Designing a minibinder against the ribonuclease P protein component of Adlercreutzia

The target is the protein component of ribonuclease P, the enzyme that trims the leader from precursor tRNA; the sequence used here may be one domain of it.

Target sequence: METIKSNAEISKIFKEGKKSSNKYITVIIFPKNLEELSLNADFEHGLNGRVAFIAGRKNGNACWRNRAKRRLRELTKQFNGPWSGYDVLLVAKHSLTEANYSKVSSTIKNTLQELGLVEPGAE
Starting binder, 64 residues: DEEEDERAEKILTRLATEAVRRYLALLASGAEGEELEEAFKEALQYMKIYADFMGGDSFLAFLA

This is the structural model for those sequences.
């Protein structure tokens, strides 16, 4: 799973990305820059999605942060992420680790469908 | 990765601060209408994301 490493890229996603939130996470998506990608010989790799899992230090201790990021990785895999053509930030809220997985999963699915990352009935 | 979380925090803090400063500058200049409303919405959006990142209690402490 490729991750977003650059300060400039993360800043651009926060600044320009489309944002949607629920009680468990905030999702920020940004379509990849096709102009930059056209300058590279490996165009297909440039379209690969990237995802970052963010768990703030003030929401919980290291144990909570690790648990939150593990759950975000599991949800990303469940919903076929990383999503081609997009850079995505997933910001954990404290409640992400407190509810059962099924409830979290269905709520996050709705948020991802709202953003166009998940098709209805694509099970 | 703790470095990634720290990086995100610094970026959000900067963006939220800049958005609030822009809103306040527009308000102080007597700006009205769409530009002022858009600046307010932008500042509010960053503050909400910042609060989610920092936790609800941390956001209240920041405001105090």
């Amino acid at each position: 799973m490729e991750t977003i490493k650059s300060n400039a890229e993360i800043s651009k996603i926060f600044k320009e990305g489309k944002k949607s939130s629920n009680k468990y996470i905030t999702v920020i998506i940004f379509p990849k820059n096709l102009e930059e990608l056209s300058l590279n010989a490996d165009f297909e790799h440039g379209l690969n999605g990237r995802v970052a899992f963010i768990a703030g230090r003030k929401n919980g201790n290291a144990c909570w942060r690790n648990r939150a990021k593990r759950r975000l990785r599991e949800l990303t895999k469940q919903f076929n992420g990383p999503w081609s053509g997009y850079d995505v930030l997933l910001v954990a809220k404290h409640s992400l680790t407190e509810a059962n997985y099924s409830k979290v999963s269905s709520t996050i699915k709705n948020t991802l469908q709202e953003l166009g990352l998940v098709e209805p009935g694509a099970e | 990765d703790e470095e990634e979380d720290e990086r995100a925090e610094k970026i959000l803090t900067r963006l939220a601060t800049e958005a609030v400063r822009r809103y306040l500058a527009l308000l102080a200049s007597g700006a009205e209408g769409e530009e002022l409303e858009e600046a307010f919405k932008e500042a509010l959006q960053y503050m909400k994301i910042y609060a989610d990142f920092m936790g609800g209690d941390s956001f209240l402490a920041f405001l105090a």

Everything here, structures and binding effects alike, is computed; nothing has been measured. The site joins a greasy patch, with Ile10, Ile13 and Phe14 on a target helix and Ile28, Ile54 and Val91 on strands, to a strongly basic rim that includes Lys15, Arg57, Lys58, Arg65, Lys69 and Lys93. The binder is mostly two helices joined by a short linker. The starting design is the first current lead, and its predicted pose is not trustworthy, so its contacts cannot be named.

1. The first step combines Arg14Met + Met54Leu. Arg14 sits in the binder's first helix and Met54 in the loop after the second; what either touches is unknown. All told, the Arg14Met + Met54Leu variant is predicted to bind the target about as well as before, and the current lead stays. No reliable contacts emerge. Met54Leu swaps one greasy side chain for another, which may be why little changes.

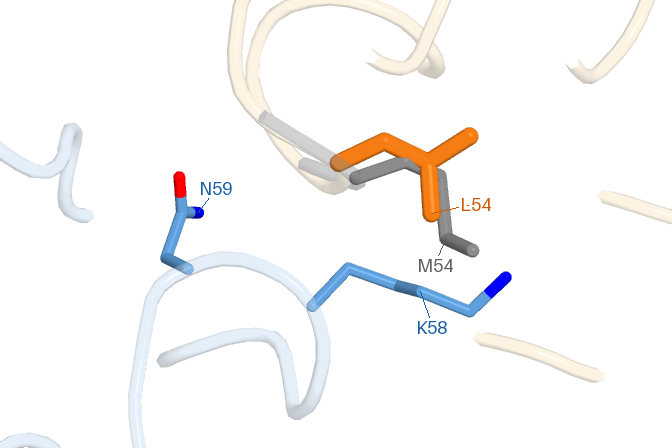
Close-up of Met54Leu, old side chain gray and new one orange, with target residues Lys58 and Asn59 in blue. Here and below, any dashes link polar atoms that lie close in one sampled model; a bond that most other predictions lack is treated as absent in the text.

2. Next comes Glu9Arg + Asp52Glu, one mutation in each binder helix, again with no dependable view of the original contacts. In this model, Glu9Arg + Asp52Glu appears to leave the binder worse at binding the target, so the lead is kept. The new pose is equally unclear. Glu9Arg turns a negative charge positive, a likely handicap beside a basic target, though the two mutations cannot be separated.

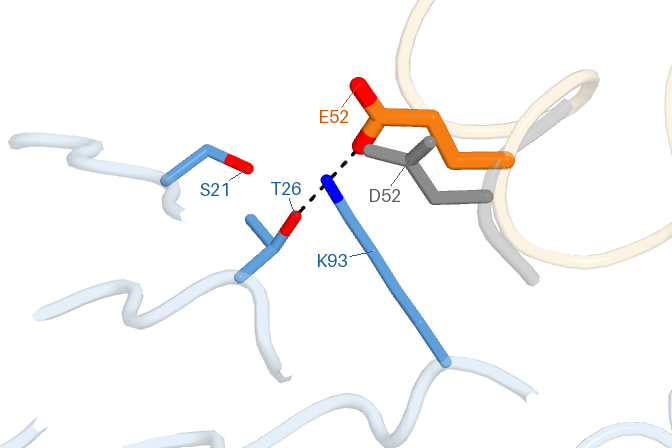
Close-up of Asp52Glu, with target residues Ser21, Thr26 and Lys93.

3. This step makes four mutations near the binder's start: Asp1Asn + Glu2Arg + Arg7Asn + Arg14Asn. The old contacts remain unresolved. The sequence containing all four is predicted to bind the target with roughly unchanged tightness, and it is not carried forward. No firm contacts appear. Two negative charges and two positive ones are removed or reversed, so their effects may largely offset.

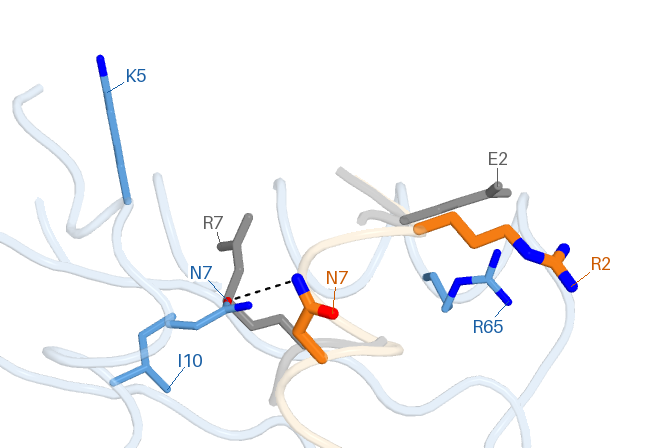
Close-up of Arg7Asn and Glu2Arg, with target residues Lys5, Asn7, Ile10 and Arg65.

4. Here the set is Glu6Ala + Ala8Ile + Asp52Gln + Met54Tyr, two mutations in the first helix, one in the second and one in the loop beyond it. None of the old residues has a contact that can be trusted. All told, the Glu6Ala + Ala8Ile + Asp52Gln + Met54Tyr variant is predicted to bind the target no differently, to a close approximation, and the lead stands. The model still settles on no clear pose, so the contacts offer no explanation.

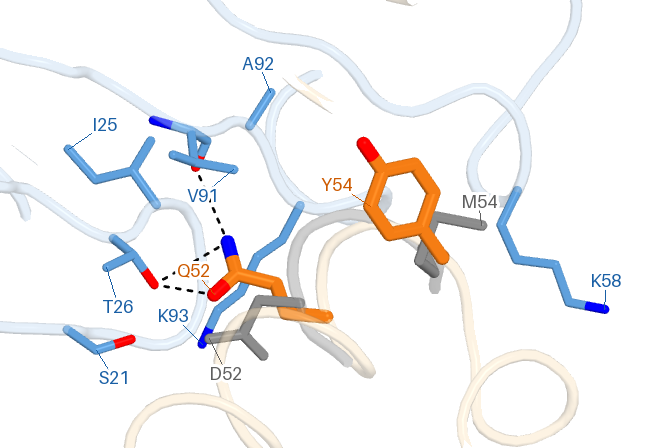
Close-up of Asp52Gln and Met54Tyr, with target residues Ser21, Ile25, Thr26, Lys58, Val91, Ala92 and Lys93.

5. Arg7Val + Glu9Lys + Ile49Ala + Asp52Leu alters two positions in each helix, all without known contacts. In this model, the combination appears to leave the binder worse at binding the target; the lead is unchanged. The pose stays uncertain. Loss of negative charge at both Glu9 and Asp52 may contribute, but any of the four could be responsible.

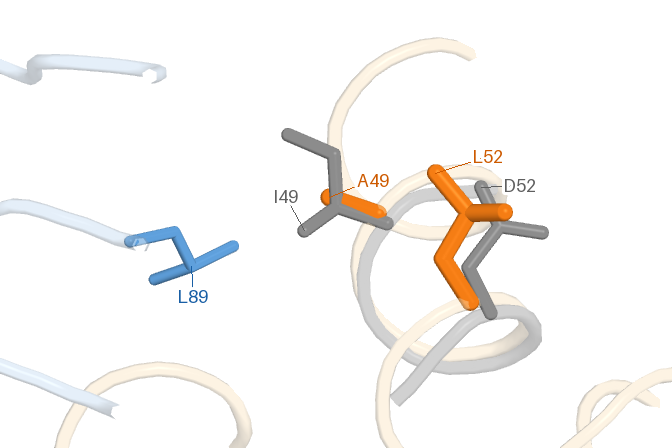
Close-up of Asp52Leu and Ile49Ala, with the old binder laid onto the new pose and target residue Leu89 drawn.

6. Ala64Gln changes only the last residue of the chain, whose surroundings are not resolved. The sequence containing Ala64Gln is predicted to bind the target with about the same tightness, and the lead remains as it was. No contact can be assigned to Gln64. An uncharged residue replaces another, so the basic rim probably sees little difference.

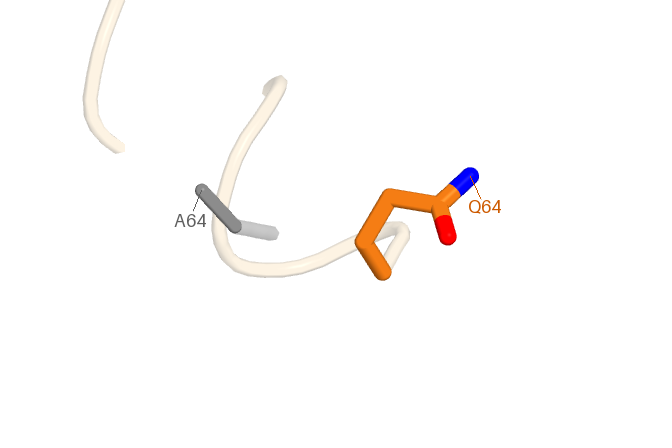
Close-up of Ala64Gln, with the old binder laid onto the new pose; no target residue is near enough to be drawn.

7. Val20Ile, also a lone mutation, lies in the first helix, with its original contacts unknown. All told, the Val20Ile variant is predicted to bind the target about equally well, and it is set aside. Nothing reliable can be said of its new contacts. The side chain grows only slightly and stays nonpolar, which fits a small effect.

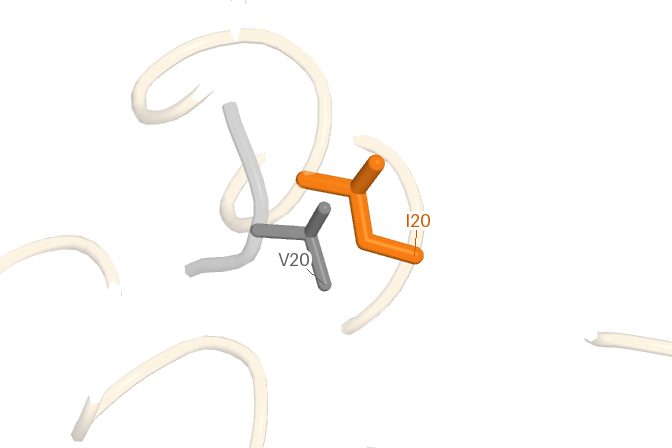
Close-up of Val20Ile; no target residue is near enough to be drawn.

8. Asp5Ser + Ala8Tyr + Leu15Asp changes three sites along the first helix, and Gly33Glu joins them at the second. The old residues' contacts are still undefined. In this model, the four mutations together appear to leave the binder better at binding the target, and this design becomes the current lead. It also has a readable pose. Ser5 hydrogen-bonds to the backbone of Phe53 and to Lys69; Tyr8 covers Ile10, Phe14, Ala52, Ile54 and Leu89; Asp15 hydrogen-bonds to Ser11. Glu33 has no steady contact. Tyr8's large aromatic surface likely suits the greasy patch, but the gain belongs to the group.

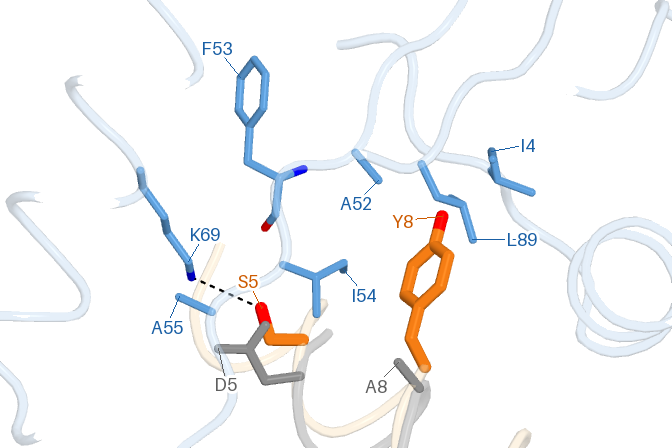
Close-up of Ala8Tyr and Asp5Ser, with target residues Ile4, Ala52, Phe53, Ile54, Ala55, Lys69 and Leu89.

9. Glu9Lys + Glu42Asn removes an acid from each helix. In the lead, Glu9 lies lightly against the target's Arg57, and Glu42 has an equally slight touch on Lys15. The sequence containing Glu9Lys + Glu42Asn is predicted to bind the target far more loosely, so the lead is retained. The readable pose is lost. Lys9 would probably repel Arg57, while Asn42 gives up a charge opposite to that of Lys15; their shares are unknown.

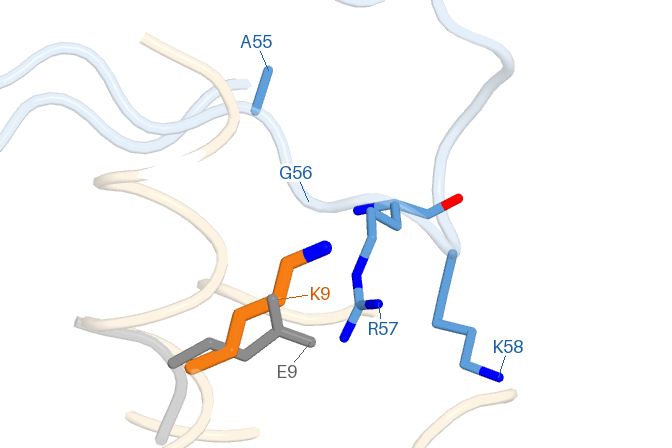
Close-up of Glu9Lys, with the variant laid onto the earlier design's pose and target residues Ala55, Gly56, Arg57 and Lys58 drawn.

10. Glu6Leu + Arg14Glu + Glu42Lys + Ser58Asn reaches both helices and the final loop. Before the change, Arg14 hydrogen-bonds to the target's Ser11, while Glu6, Glu42 and Ser58 make only marginal contact with Arg57, Lys15 and Lys58 respectively. All told, this variant is predicted to bind the target more weakly, and it is dropped. Its own contacts are unclear. Lys42 would put like charge near Lys15, one plausible cause among four.

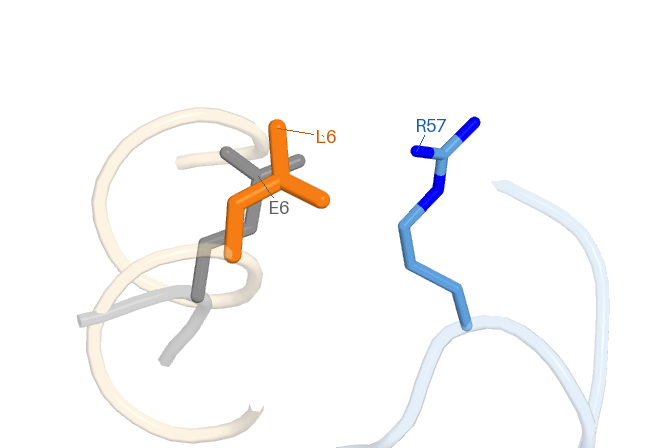
Close-up of Glu6Leu, with target residue Arg57.

11. The next set is Ser5Gly + Glu6Phe + Tyr46Asn + Phe53Lys. In the lead, Ser5 bonds to Lys69 and the backbone of Phe53, Glu6 grazes Arg57, Tyr46 rests on Phe14 and Lys15, and Phe53 sits against Phe14, Ile54 and Val91. In this model, the set appears to leave the binder much worse at binding the target; the lead holds. No dependable contacts survive. Phe53Lys probably places charge against a greasy surface, though the loss cannot be pinned on it alone.

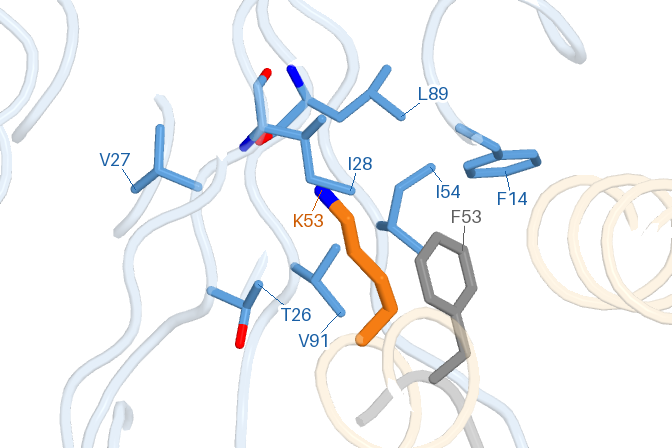
Close-up of Phe53Lys, with the variant laid onto the earlier design's pose and target residues Phe14, Thr26, Val27, Ile28, Ile54, Leu89 and Val91 drawn.

12. Tyr46Leu + Gly55Pro pairs a second-helix position that covers Phe14 and Lys15 with a loop position that only brushes Asn59. The sequence containing Tyr46Leu + Gly55Pro is predicted to bind the target more tightly and becomes the current lead. Leu46 keeps both of Tyr46's contacts, and Pro55 now rests on Lys58 and Asn59. Gln45 gains a hydrogen bond to the backbone of Gly17, while Tyr8 loses Phe14 and Leu89. Pro55's added nonpolar surface may help, but the pair shares the credit.

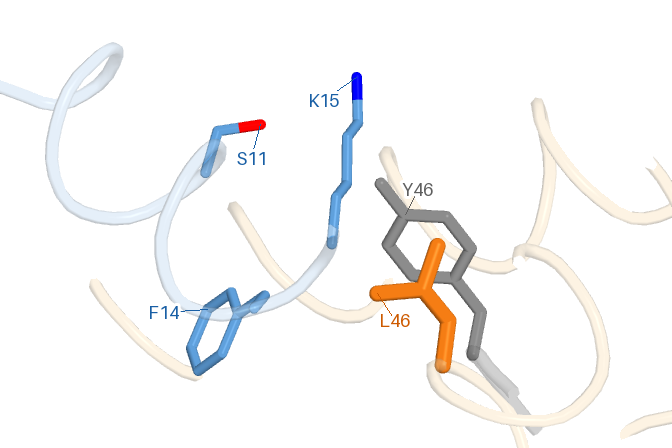
Close-up of Tyr46Leu, with target residues Ser11, Phe14 and Lys15.

13. Phe53Leu stands alone, at the end of the second helix, where Phe53 touches Phe14, Ile54 and Val91. All told, the Phe53Leu variant is predicted to bind the target far more strongly, and it takes over as the current lead. Leu53 instead sits against Gly56, and its backbone hydrogen-bonds to Asn59. Elsewhere, Glu4 gains a salt bridge with Lys69, Glu2 reaches Arg57 and Ser5 bonds to the backbone of Ala55. The smaller side chain may let the binder settle differently, although the contacts do not fully explain so large a gain.

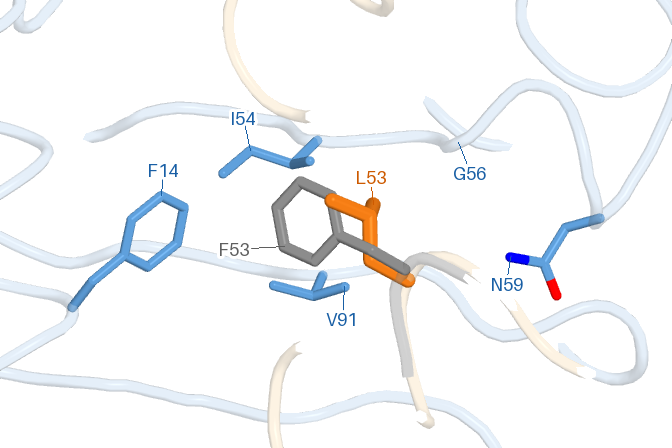
Close-up of Phe53Leu, with target residues Phe14, Ile54, Gly56, Asn59 and Val91.

14. Glu3Asp + Tyr8Ala + Leu12Ile + Asp57Glu follows. In the lead, Tyr8 lies on Ile10 and Ile54, Leu12 on Phe14, and Asp57 forms a salt bridge with Lys58; Glu3 has no steady contact. In this model, the four mutations appear to leave the binder far worse at binding the target, so the lead stays. The altered positions keep their contact partners, but Glu4 loses its salt bridge with Lys69, and Glu2 and Ser5 lose Arg57. Ala8 offers much less greasy surface than Tyr8, a likely weakness, though not an isolated one.

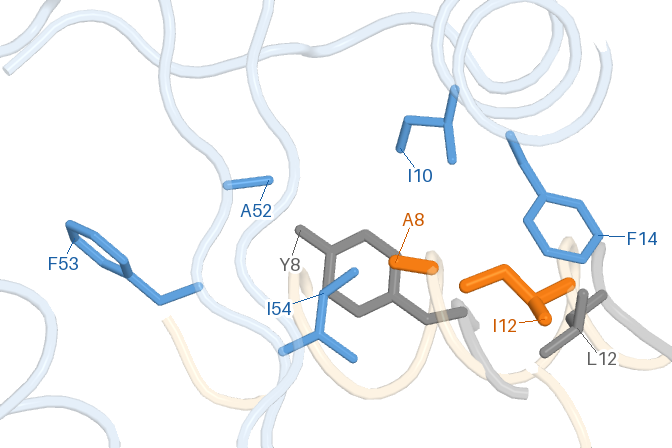
Close-up of Tyr8Ala and Leu12Ile, with target residues Ile10, Phe14, Ala52, Phe53 and Ile54.

15. Tyr8Ala + Leu12Ile tests two of those mutations without the others, starting from the same contacts with Ile10, Ile54 and Phe14. The sequence containing Tyr8Ala + Leu12Ile is predicted to bind the target far more loosely, and the lead is kept. This pair is therefore enough for a large predicted loss. Both residues keep their partners, while the salt bridge to Lys69 passes from Glu4 to Glu2. The smaller Ala8 again seems the likelier problem, but Leu12Ile is not cleared.

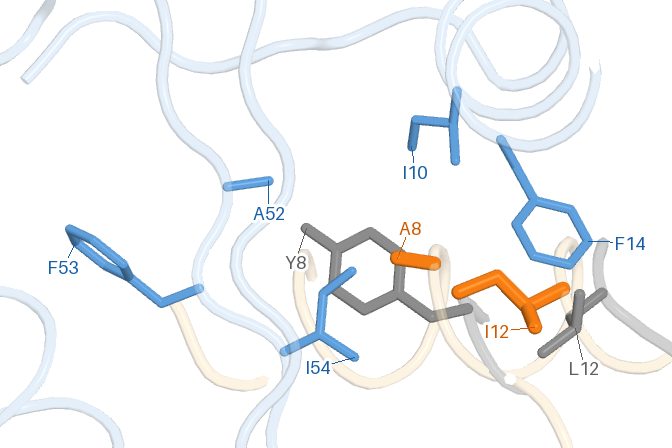
Close-up of Tyr8Ala and Leu12Ile, with target residues Ile10, Phe14, Ala52, Phe53 and Ile54.

16. Ile49Val trims one side chain in the second helix, where Ile49 rests on Phe14, Lys19 and Ile28. All told, the Ile49Val variant is predicted to bind the target more weakly, and it is not adopted. Val49 touches the same three residues. Being slightly smaller, it probably fills the greasy pocket less well.

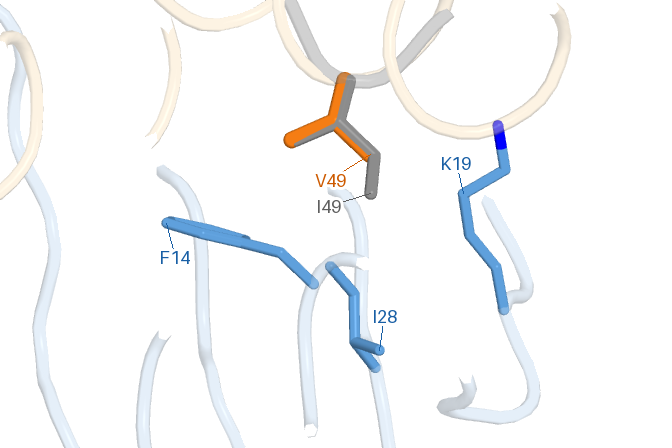
Close-up of Ile49Val, with target residues Phe14, Lys19 and Ile28.

The overall best is the design from step 13, predicted to bind far better than the start and with a confident modelled interface.

Final binder: DEEESERYEKILTRDATEAVRRYLALLASGAEEEELEEAFKEALQLMKIYADLMPGDSFLAFLA

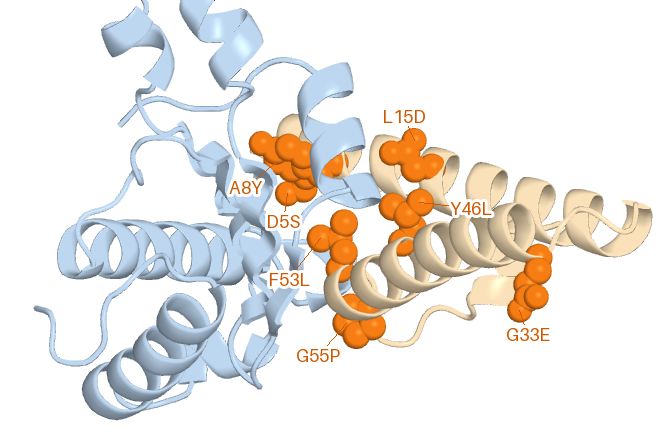
The whole final complex, target pale blue and binder pale orange, with side chains that differ from the start shown as orange spheres.

What this target wants, as far as the predictions favor anything, is a greasy center with an acidic border. In the center, binder positions 8, 12, 46 and 49 meet Ile10, Phe14, Ile28 and Ile54. Keep Tyr8 and Leu12 together, since replacing both costs a great deal, and keep Ile49, since even Val is predicted to be weaker. Leu46 works in the final design, though it arrived with Pro55. At position 53, Leu is clearly favored over Phe; Lys appears only in a poor group.

Around the border, Asp1, Glu2, Glu4, Glu9, Asp52 and Asp57 form salt bridges with Arg57, Lys58, Arg65, Lys69 and Lys93. Avoid Lys or Arg at position 9: every set containing one is predicted to be worse, though none isolates it. Keeping an acid at position 42, near Lys15, is also prudent on similarly shared evidence. Asp52 is less certain, because Gln went into a set with little change while Glu and Leu went into weaker ones. Small polar residues also have a place: Ser5 and Gln45 hydrogen-bond to the target's backbone.